Side-chain swaps in a minibinder against a Rotaria SCP domain protein

The target is an SCP domain-containing protein from Rotaria, and the sequence here may be just one domain of it. The site is mostly loops, with some helix and a little strand, and it mixes aromatic, polar and charged side chains. Nothing here was tested at the bench: the structures and all effects on binding are a model's predictions.

Target sequence: MYYFVTMLALCLLCYSSTTYGRRLKDSYHMLISSREASASQSSSFYGMNAKEKEIFALINNYRQQYGLPTLQASANLAYVAHTHAVDVVQNSPAVNGGNAHSWSNKGNWKPVIYTPDHRQAQLMWSKPSEISNYKYYGFEIAYGFGDYRDRDRTVDPVQSVNAWKNSPAHKDVIIQRGAFQNMPMKAMGVGIYKGFACVWFGQYLDTFPRPE

Starting binder, 72 residues: MTPEEKKQQQLMGLAILYREYKSEGGDKSAREYIKEFLEEQEENPDEDDEDLKIPGYSIEETIDELEKILNQ

Structure prediction before any mutation:
């Protein structure tokens, strides 16, 4: 169902002052046809698989319906999205009232306990610069359904995008309304792991080296 | 990141925080809410959590810049 979508969306702008020291994981840094999924040589979609590219395309199509430019496919933001989706599913960082924007203490990054008071918003927005070569803030929308740890179940791209479109807070991020008004986005990356998906947006083009 | 890019990134983050606070029914002005937020960060520094204040600005100077953005 959509329980996780609603809770996950509200997490974009949250805080707690609790953090722990971490080391980086070992370095660990237009309208588009879905047929690009088989082309390993396509650099514009490096790091996104077929379903992730479908989410990417659906979001850009939605933006165009509102007269907004499409977003650049960012390999760095896709890496951030993959890393977080895996962390959410494997390590369950959203405990004790934390939400799905939380990052566990199990990786080479500063953990985030993302709570309603927004105290750790800057630490969450800084994940792209912390773990990838994208040296600006990123902003996340997230989707999870059922038992998202079930490895035989994976996110349906259309379902996830529809869920975001039907949630005012997530819609605002996608089409730059509400809290995100006058904040043009330029770059986007998508990550899916099992029943969890997230999208990371950036306000600057990704002109940095791709993650390895 | 240039100092101007850093300044704009901090201000955009603060604007998001304030607009979300207002959308959730908050009744404080930007000056009241953001001053409290930045003062708490300054008084309770965390080695791993950077402040949203503009580097080289006071809290009041940061809020002065933020209000220019919010009043557009």
């Amino acid at each position: 169902m959509y329980y996780f979508v609603t809770m996950l969306a509200l997490c974009l702008l949250c805080y707690s002052s609790t953090t722990y020291g971490r080391r980086l994981k070992d370095s660990y840094h237009m309208l588009i046809s879905s047929r690009e999924a088989s082309a390993s040589q396509s650099s514009s979609f490096y790091g996104m698989n077929a379903k992730e590219k479908e989410i990417f395309a659906l979001i850009n199509n939605y933006r165009q319906q509102y007269g907004l430019p499409t977003l650049q496919a960012s390999a760095n933001l896709a890496y951030v999205a993959h890393t977080h989706a895996v962390d959410v599913v494997q390590n369950s960082p959203a405990v004790n009232g934390g939400n799905a924007h939380s990052w566990s203490n199990k990786g080479n990054w500063k953990p985030v306990i993302y709570t309603p008071d927004h105290r750790q918003a800057q630490l969450m927005w800084s994940k792209p610069s912390e773990i990838s070569n994208y040296k600006y803030y990123g902003f996340e929308i997230a989707y999870g359904f059922g038992d998202y740890r079930d490895r035989d179940r994976t996110v349906d791209p259309v379902q996830s995008v529809n869920a975001w479109k039907n949630s005012p807070a997530h819609k605002d991020v996608i089409i730059q309304r509400g809290a995100f008004q006058n904040m043009p986005m330029k770059a986007m990356g998508v990550g899916i792991y099992k029943g969890f998906a997230c999208v990371w947006f950036g306000q600057y083009l990704d002109t940095f080296p791709r993650p390895e | 990141m240039t100092p101007e890019e850093k300044k704009q990134q901090q201000l955009m983050g603060l604007a998001i925080l304030y607009r979300e606070y207002k959308s959730e029914g908050g009744d404080k002005s930007a000056r009241e809410y953001i001053k409290e937020f930045l003062e708490e960060q300054e008084e309770n520094p965390d080695e791993d959590d950077e402040d949203l204040k503009i580097p080289g600005y006071s809290i009041e100077e940061t809020i002065d810049e933020l209000e220019k953005i919010l009043n557009q």

Initially, the binder's first helix lays Met12, Ile16 and Leu17 on a patch that includes target Trp125, Phe139, Phe180 and Met183, while its Glu5, Gln9 and Gln10 meet target Tyr136 and Tyr137. The second helix and following loop reach target Lys110, Arg119 and Gln122. Every swap is made on the binder, starting from the working design, meaning the best so far.

Round 1 combines Q9I, F37D and E40M, and the predicted consequence is greatly weakened binding. Binder Gln9 hydrogen-bonds to the backbone of target Tyr137, while Glu40 forms a salt bridge with target Arg119 and Phe37 grazes it. Isoleucine and methionine cannot make those polar links, but the variant has no reliable pose, and no single swap can be blamed.

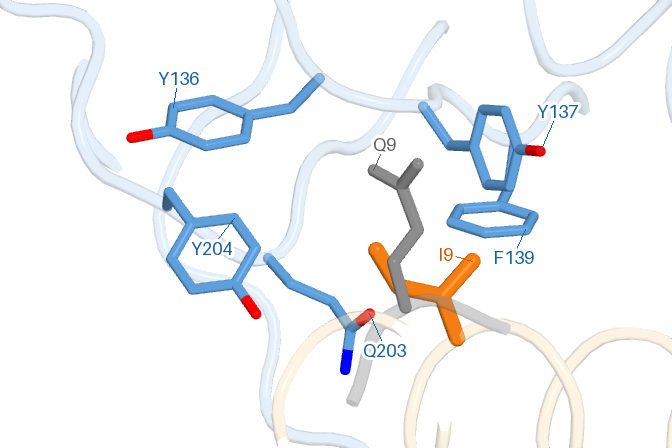
Q9I near target Tyr136 and Tyr137, with the old side chain gray, the new one orange and target residues blue. Only one of the repeated predictions is pictured each time, with dashes for its possible hydrogen bonds; some don't hold up in repeat predictions, and the text doesn't count them.

Round 2 sets M12N, I16A and L17S against the working design, which has a large predicted advantage. The original side chains cover the hydrophobic patch from target Trp125 to Met183. Their small or polar replacements probably bury too little of it, and the model cannot place the variant with confidence.

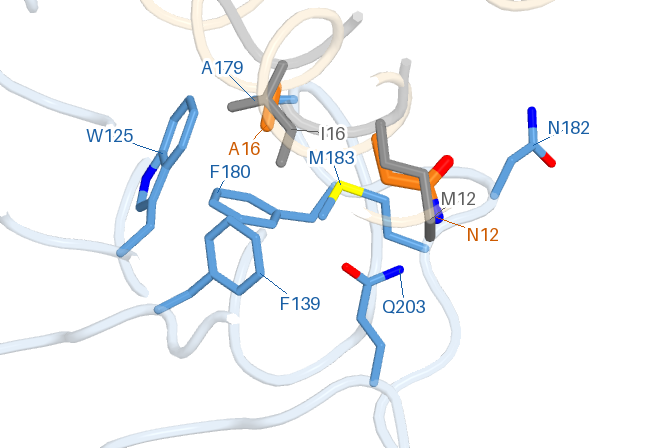
I16A and M12N among target Trp125, Phe139, Phe180 and Met183.

In round 3, D49L keeps predicted affinity about at baseline. Binder Asp49 only brushes target Gln122 and Leu123, whereas leucine settles against Leu123. Elsewhere, binder Arg19 stops packing against target Gln181. The new hydrophobic contact brings no net benefit, so the swap is not kept.

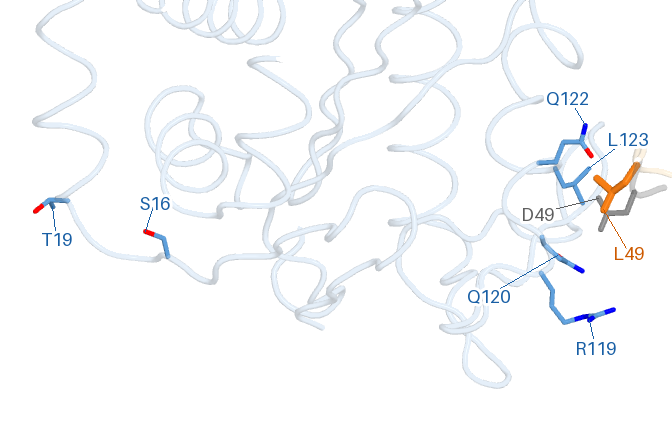
D49L beside target Arg119, Gln122 and Leu123.

Round 4's variant carries G13E, E40K and L52F, and its modelled affinity is sharply decreased. No trustworthy pose emerges. Binder Gly13 lies near target Trp125, where glutamate may not fit, and Lys40 would face a like charge in target Arg119. Phenylalanine could also crowd the spot where binder Leu52 meets target Gln122 and Trp125.

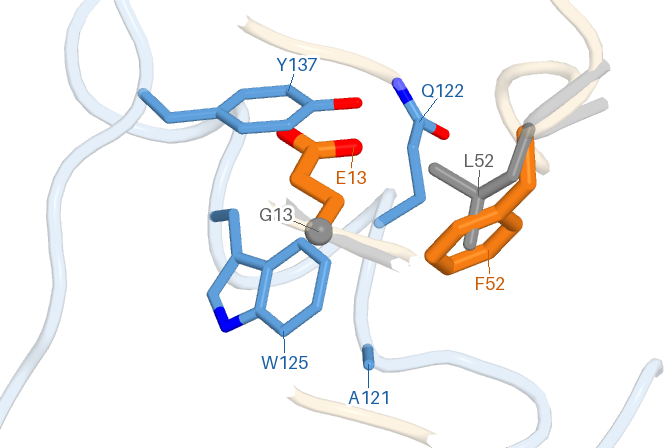
L52F and G13E laid onto the earlier design's pose, near target Gln122 and Trp125.

Round 5 tries E50S, and the computed consequence is strengthened binding. Binder Glu50 hydrogen-bonds to target Gln122 through its backbone, while Ser50 packs against that residue. A small neutral side chain may suit the loop as it stands, though the contacts do not settle why. E50S enters the working design.

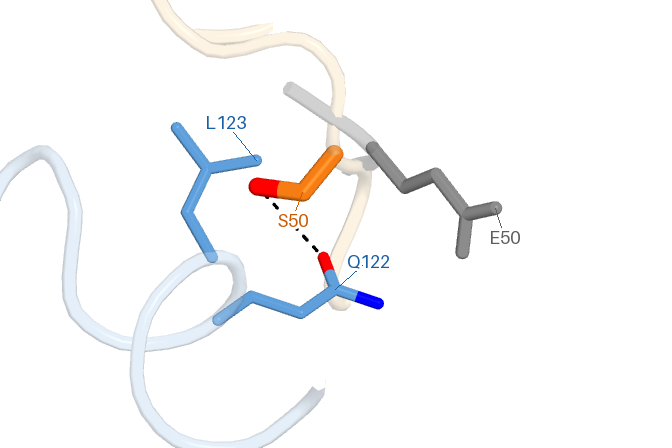
E50S next to target Gln122 and Leu123.

In round 6, Q10S versus the working design is roughly a predicted tie. Binder Gln10 hydrogen-bonds to target Tyr137, and the shorter serine makes no lasting contact. The bond seems dispensable, as can happen when water substitutes easily. Gln10 stays.

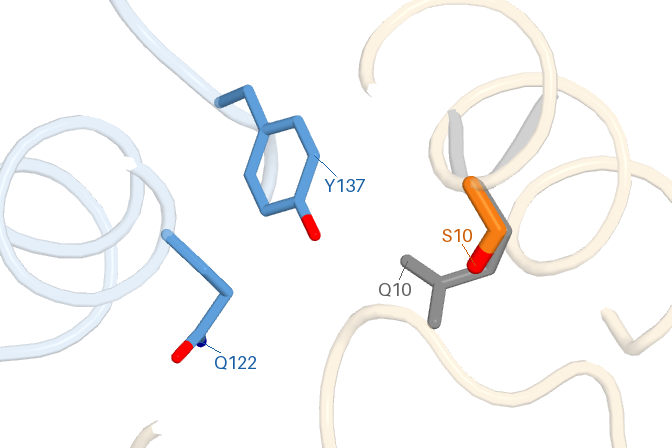
Q10S with target Gln122 and Tyr137.

Round 7's K6N holds expected affinity near baseline. Binder Lys6 only skims target Tyr137, and asparagine has no consistent partner, so there is apparently little to lose. The swap is set aside.

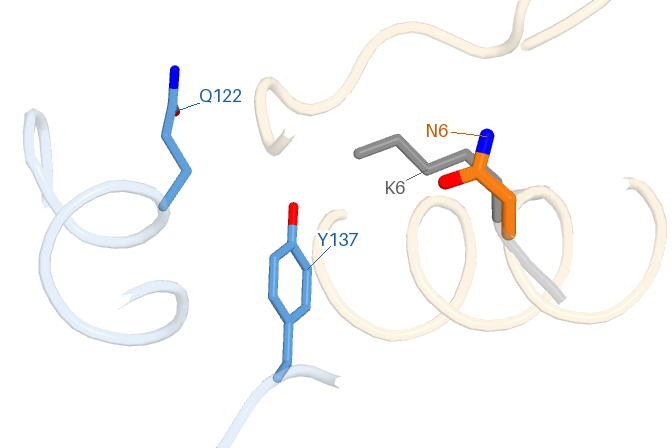
K6N near target Gln122 and Tyr137.

Round 8's variant is E5Y, with predicted affinity greatly decreased relative to the working design. Binder Glu5 hydrogen-bonds to target Tyr136 and lies against both Tyr136 and Tyr204. The new tyrosine keeps only the contact with target Tyr204. Since this swap comes alone, it suggests that glutamate's hydrogen bond and fit at target Tyr136 are worth much more than an added ring.

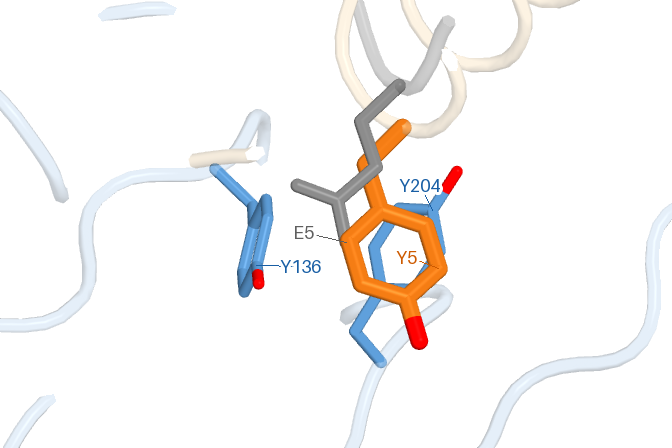
E5Y beside target Tyr136 and Tyr204.

Round 9 brings M12I, L17K and S50L, and the modelled consequence is much weaker binding. Binder position 12 loses target Phe139, and position 17 leaves target His118 and Trp125. Binder Leu52 also comes off that tryptophan. Leu50 packs against target Ala121 and Gln122, and binder Asp49 gains a salt bridge to target Arg119, but these apparently cannot repay the lost aromatic contacts.

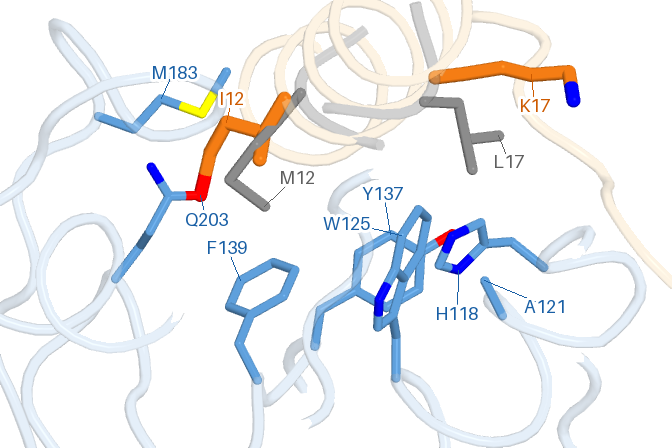
M12I and L17K with target His118, Trp125, Phe139 and Met183.

Round 10 compares D51E with the working design, and predicted binding is about even. Either acid only grazes target Gln122, so the extra methylene changes neither charge nor partners. Asp51 remains in the binder.

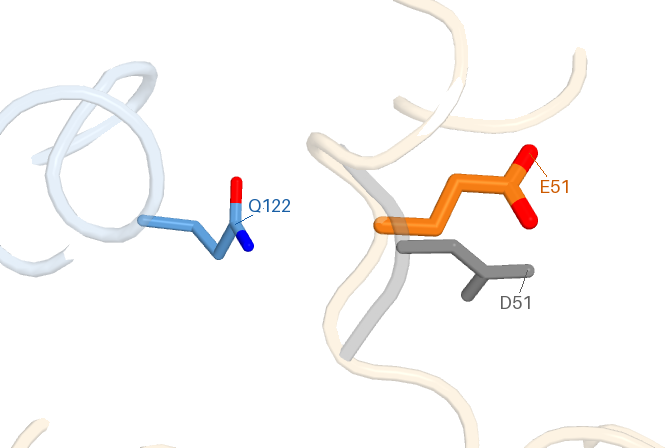
D51E next to target Gln122.

In round 11, Q9I, I16V and E40D lower computed affinity far below baseline, leaving no dependable pose. Isoleucine cannot reproduce Gln9's hydrogen bond to the target Tyr137 backbone. Valine shrinks a side chain nestled among target Trp125, Phe139 and Phe180, and aspartate shortens the reach toward target Arg119. Those last two swaps look conservative, yet any of the three could contribute.

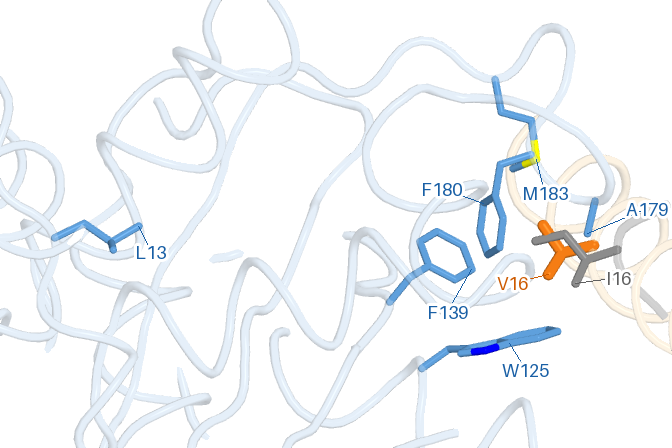
I16V among target Trp125, Phe139, Phe180 and Met183.

Round 12's variant is R19H, and predicted affinity is increased. Binder Arg19 hydrogen-bonds to the backbone of target Ala179 and Gln181. Histidine instead rests against target Ala169, Asp172 and Phe180, hydrogen-bonding to Asp172. The pose shifts as well: binder Met12 gains target Phe180 and binder Gln8 bonds to target Gln203, while binder Ile16 leaves target Met183. The compact ring may let the whole helix seat better. R19H joins E50S in the working design.

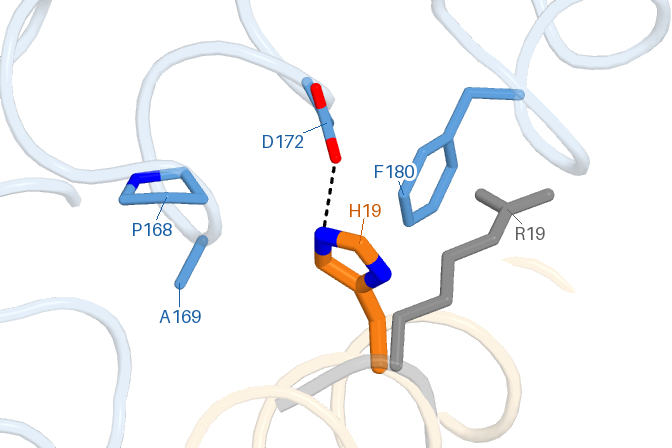
R19H near target Ala169, Asp172 and Phe180, with the old binder laid onto the new pose.

Round 13 makes Q10D, L17E and S50D, and the expected consequence is severely weakened binding. Binder Ser50 by now hydrogen-bonds to the backbone of target Arg119, Ala121 and Gln122, whereas Asp50 scarcely reaches Gln122. Binder Asp49 also loses its salt bridge. Asp10 still bonds to target Tyr137, and Glu17 bonds to target Tyr114 and His118, but holding its charge against target Trp125 may carry a desolvation cost.

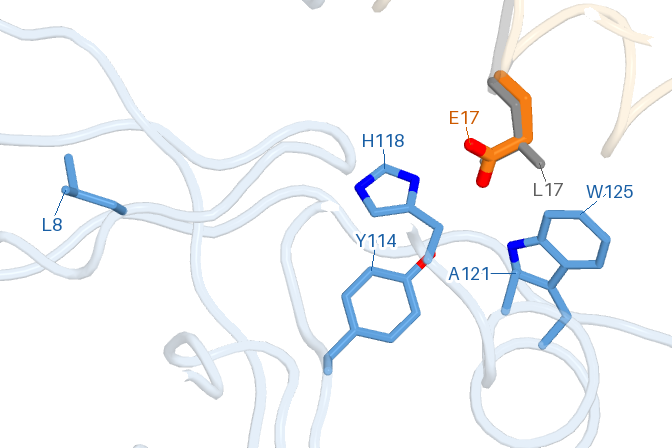
L17E with target Tyr114, His118 and Trp125.

Round 14 pits L17M, S50D and I63S against the working design, for an approximate tie in predicted binding. Methionine preserves leucine's packing against target His118 and Trp125, and binder position 63 makes no stable target contact either way. This time Asp50 hydrogen-bonds to the backbone of target Ala121 and Gln122, so S50D alone is unlikely to explain the previous round. None of these swaps is kept.

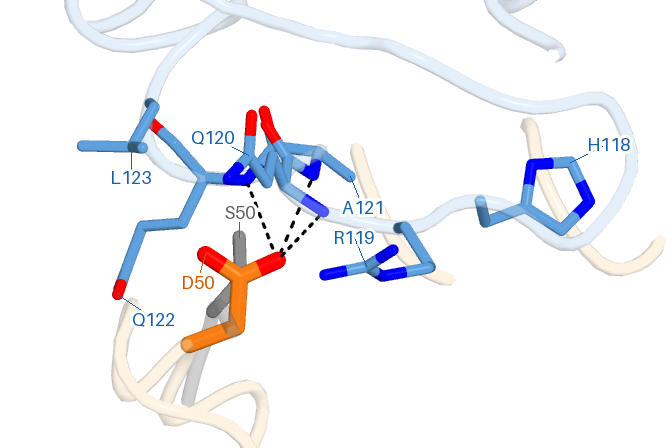
S50D beside target Gln120, Ala121 and Gln122.

In round 15, L11Y lowers modelled affinity from baseline. Both side chains merely brush target Met183, so the local contacts do not explain it. Farther off, binder Gln10 stops packing against target Tyr137, and binder His19 trades its hydrogen bond with target Asp172 for one to the target Ala169 backbone. The effect may be indirect.

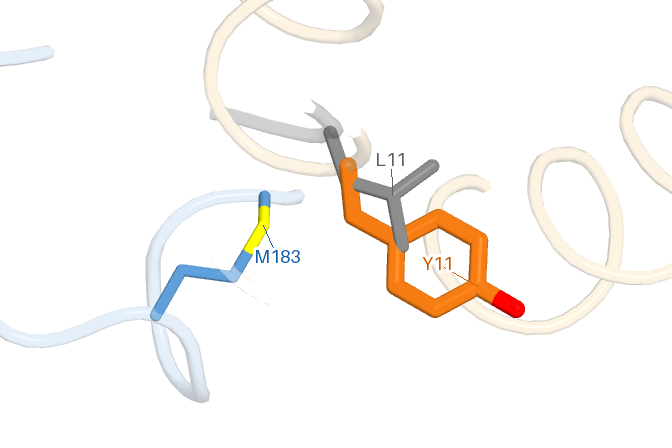
L11Y next to target Met183.

Round 16's variant is A15L, with predicted affinity roughly matched to the working design. Binder Ala15 touches target Met183, and leucine extends that packing to target Ala179 and Phe180. There is evidently room for it, but the wider contact gives no clear gain, and alanine stays.

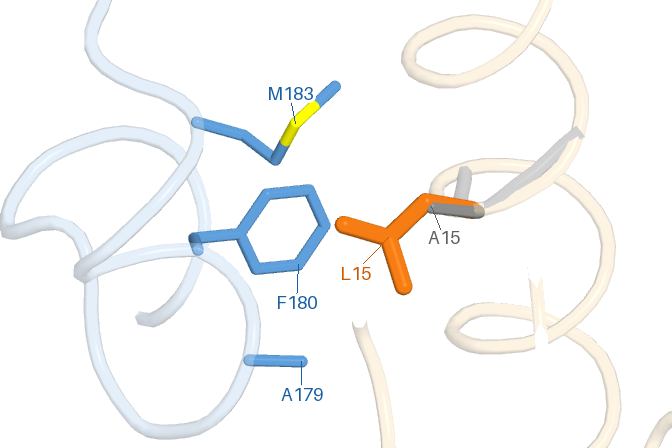
A15L with target Ala179, Phe180 and Met183.

Round 17 combines A15L, D49Q and S50E, and the predicted consequence is stronger binding. Leu15 packs as in the previous round. Gln49 gives up the salt bridge to target Arg119, bonds to that residue's backbone and lies against target Gln122 and Leu123. Glu50 replaces serine's network with a backbone hydrogen bond to target Gln122 and a bond to target Tyr137. Elsewhere, binder Glu20 gains a bond to target His118, and binder His19 again switches its bond from target Asp172 to Ala169. Since A15L alone ties and serine outranks glutamate in round 5, the benefit may come from Gln49 or from the swaps cooperating in the shifted pose. All three are kept.

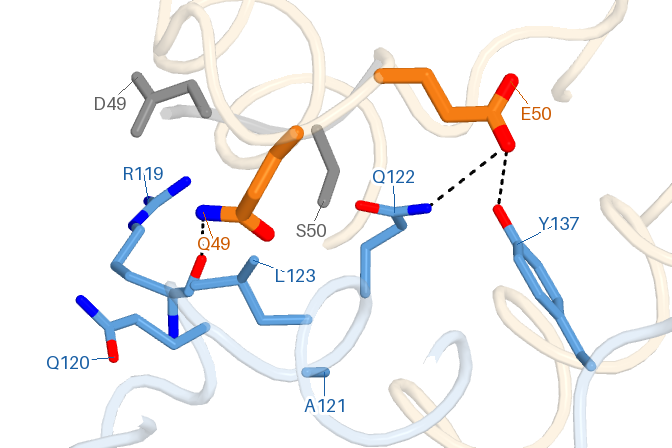
S50E and D49Q near target Arg119, Gln122, Leu123 and Tyr137, with the old binder laid onto the new pose.

That variant is the best overall, with a confidently modelled interface and predicted binding far better than the start's. Position 50 is glutamate again, so the net changes are A15L, R19H and D49Q.

Final binder: MTPEEKKQQQLMGLLILYHEYKSEGGDKSAREYIKEFLEEQEENPDEDQEDLKIPGYSIEETIDELEKILNQ

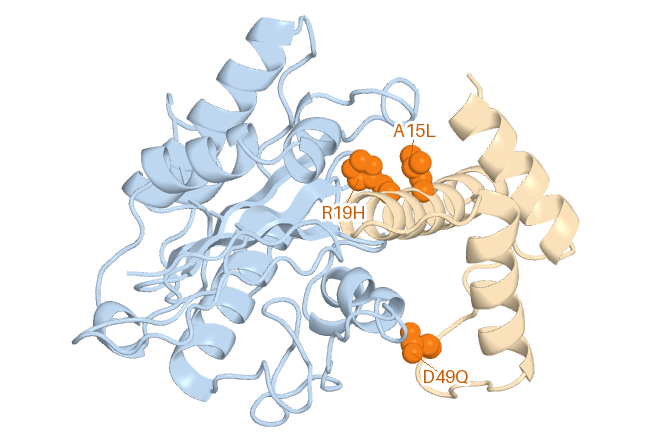
The whole final complex, with the target pale blue, the binder pale orange and side chains that differ from the start as orange spheres.

Against this target, the predictions favor a helix with a hydrophobic face: binder Met12 and Ile16 on target Phe139 and Phe180, and leucine or perhaps methionine at 17 on target His118 and Trp125. Binder Leu52 helps cover that tryptophan, and position 15 accepts alanine or leucine. The clearest single-swap evidence lies at either end of this face, favoring glutamate at 5 for target Tyr136 and histidine over arginine at 19. The histidine's packing against target Ala169, Asp172 and Phe180 may count for more than its hydrogen bond to Asp172, which the best design lacks.

Around that face, the predictions favor polar partners: binder Gln9 at the target Tyr137 backbone, Glu40 at target Arg119, and Gln49 with Glu50 along target Arg119 to Leu123, though the preference at 50 seems to depend on context. The single swaps tried at binder positions 6, 10 and 51 matter little. The predictions argue against tyrosine at 5 or 11 and, on evidence from combined swaps only, against shrinking or charging the hydrophobic face, crowding Gly13, or giving up Gln9 and Glu40.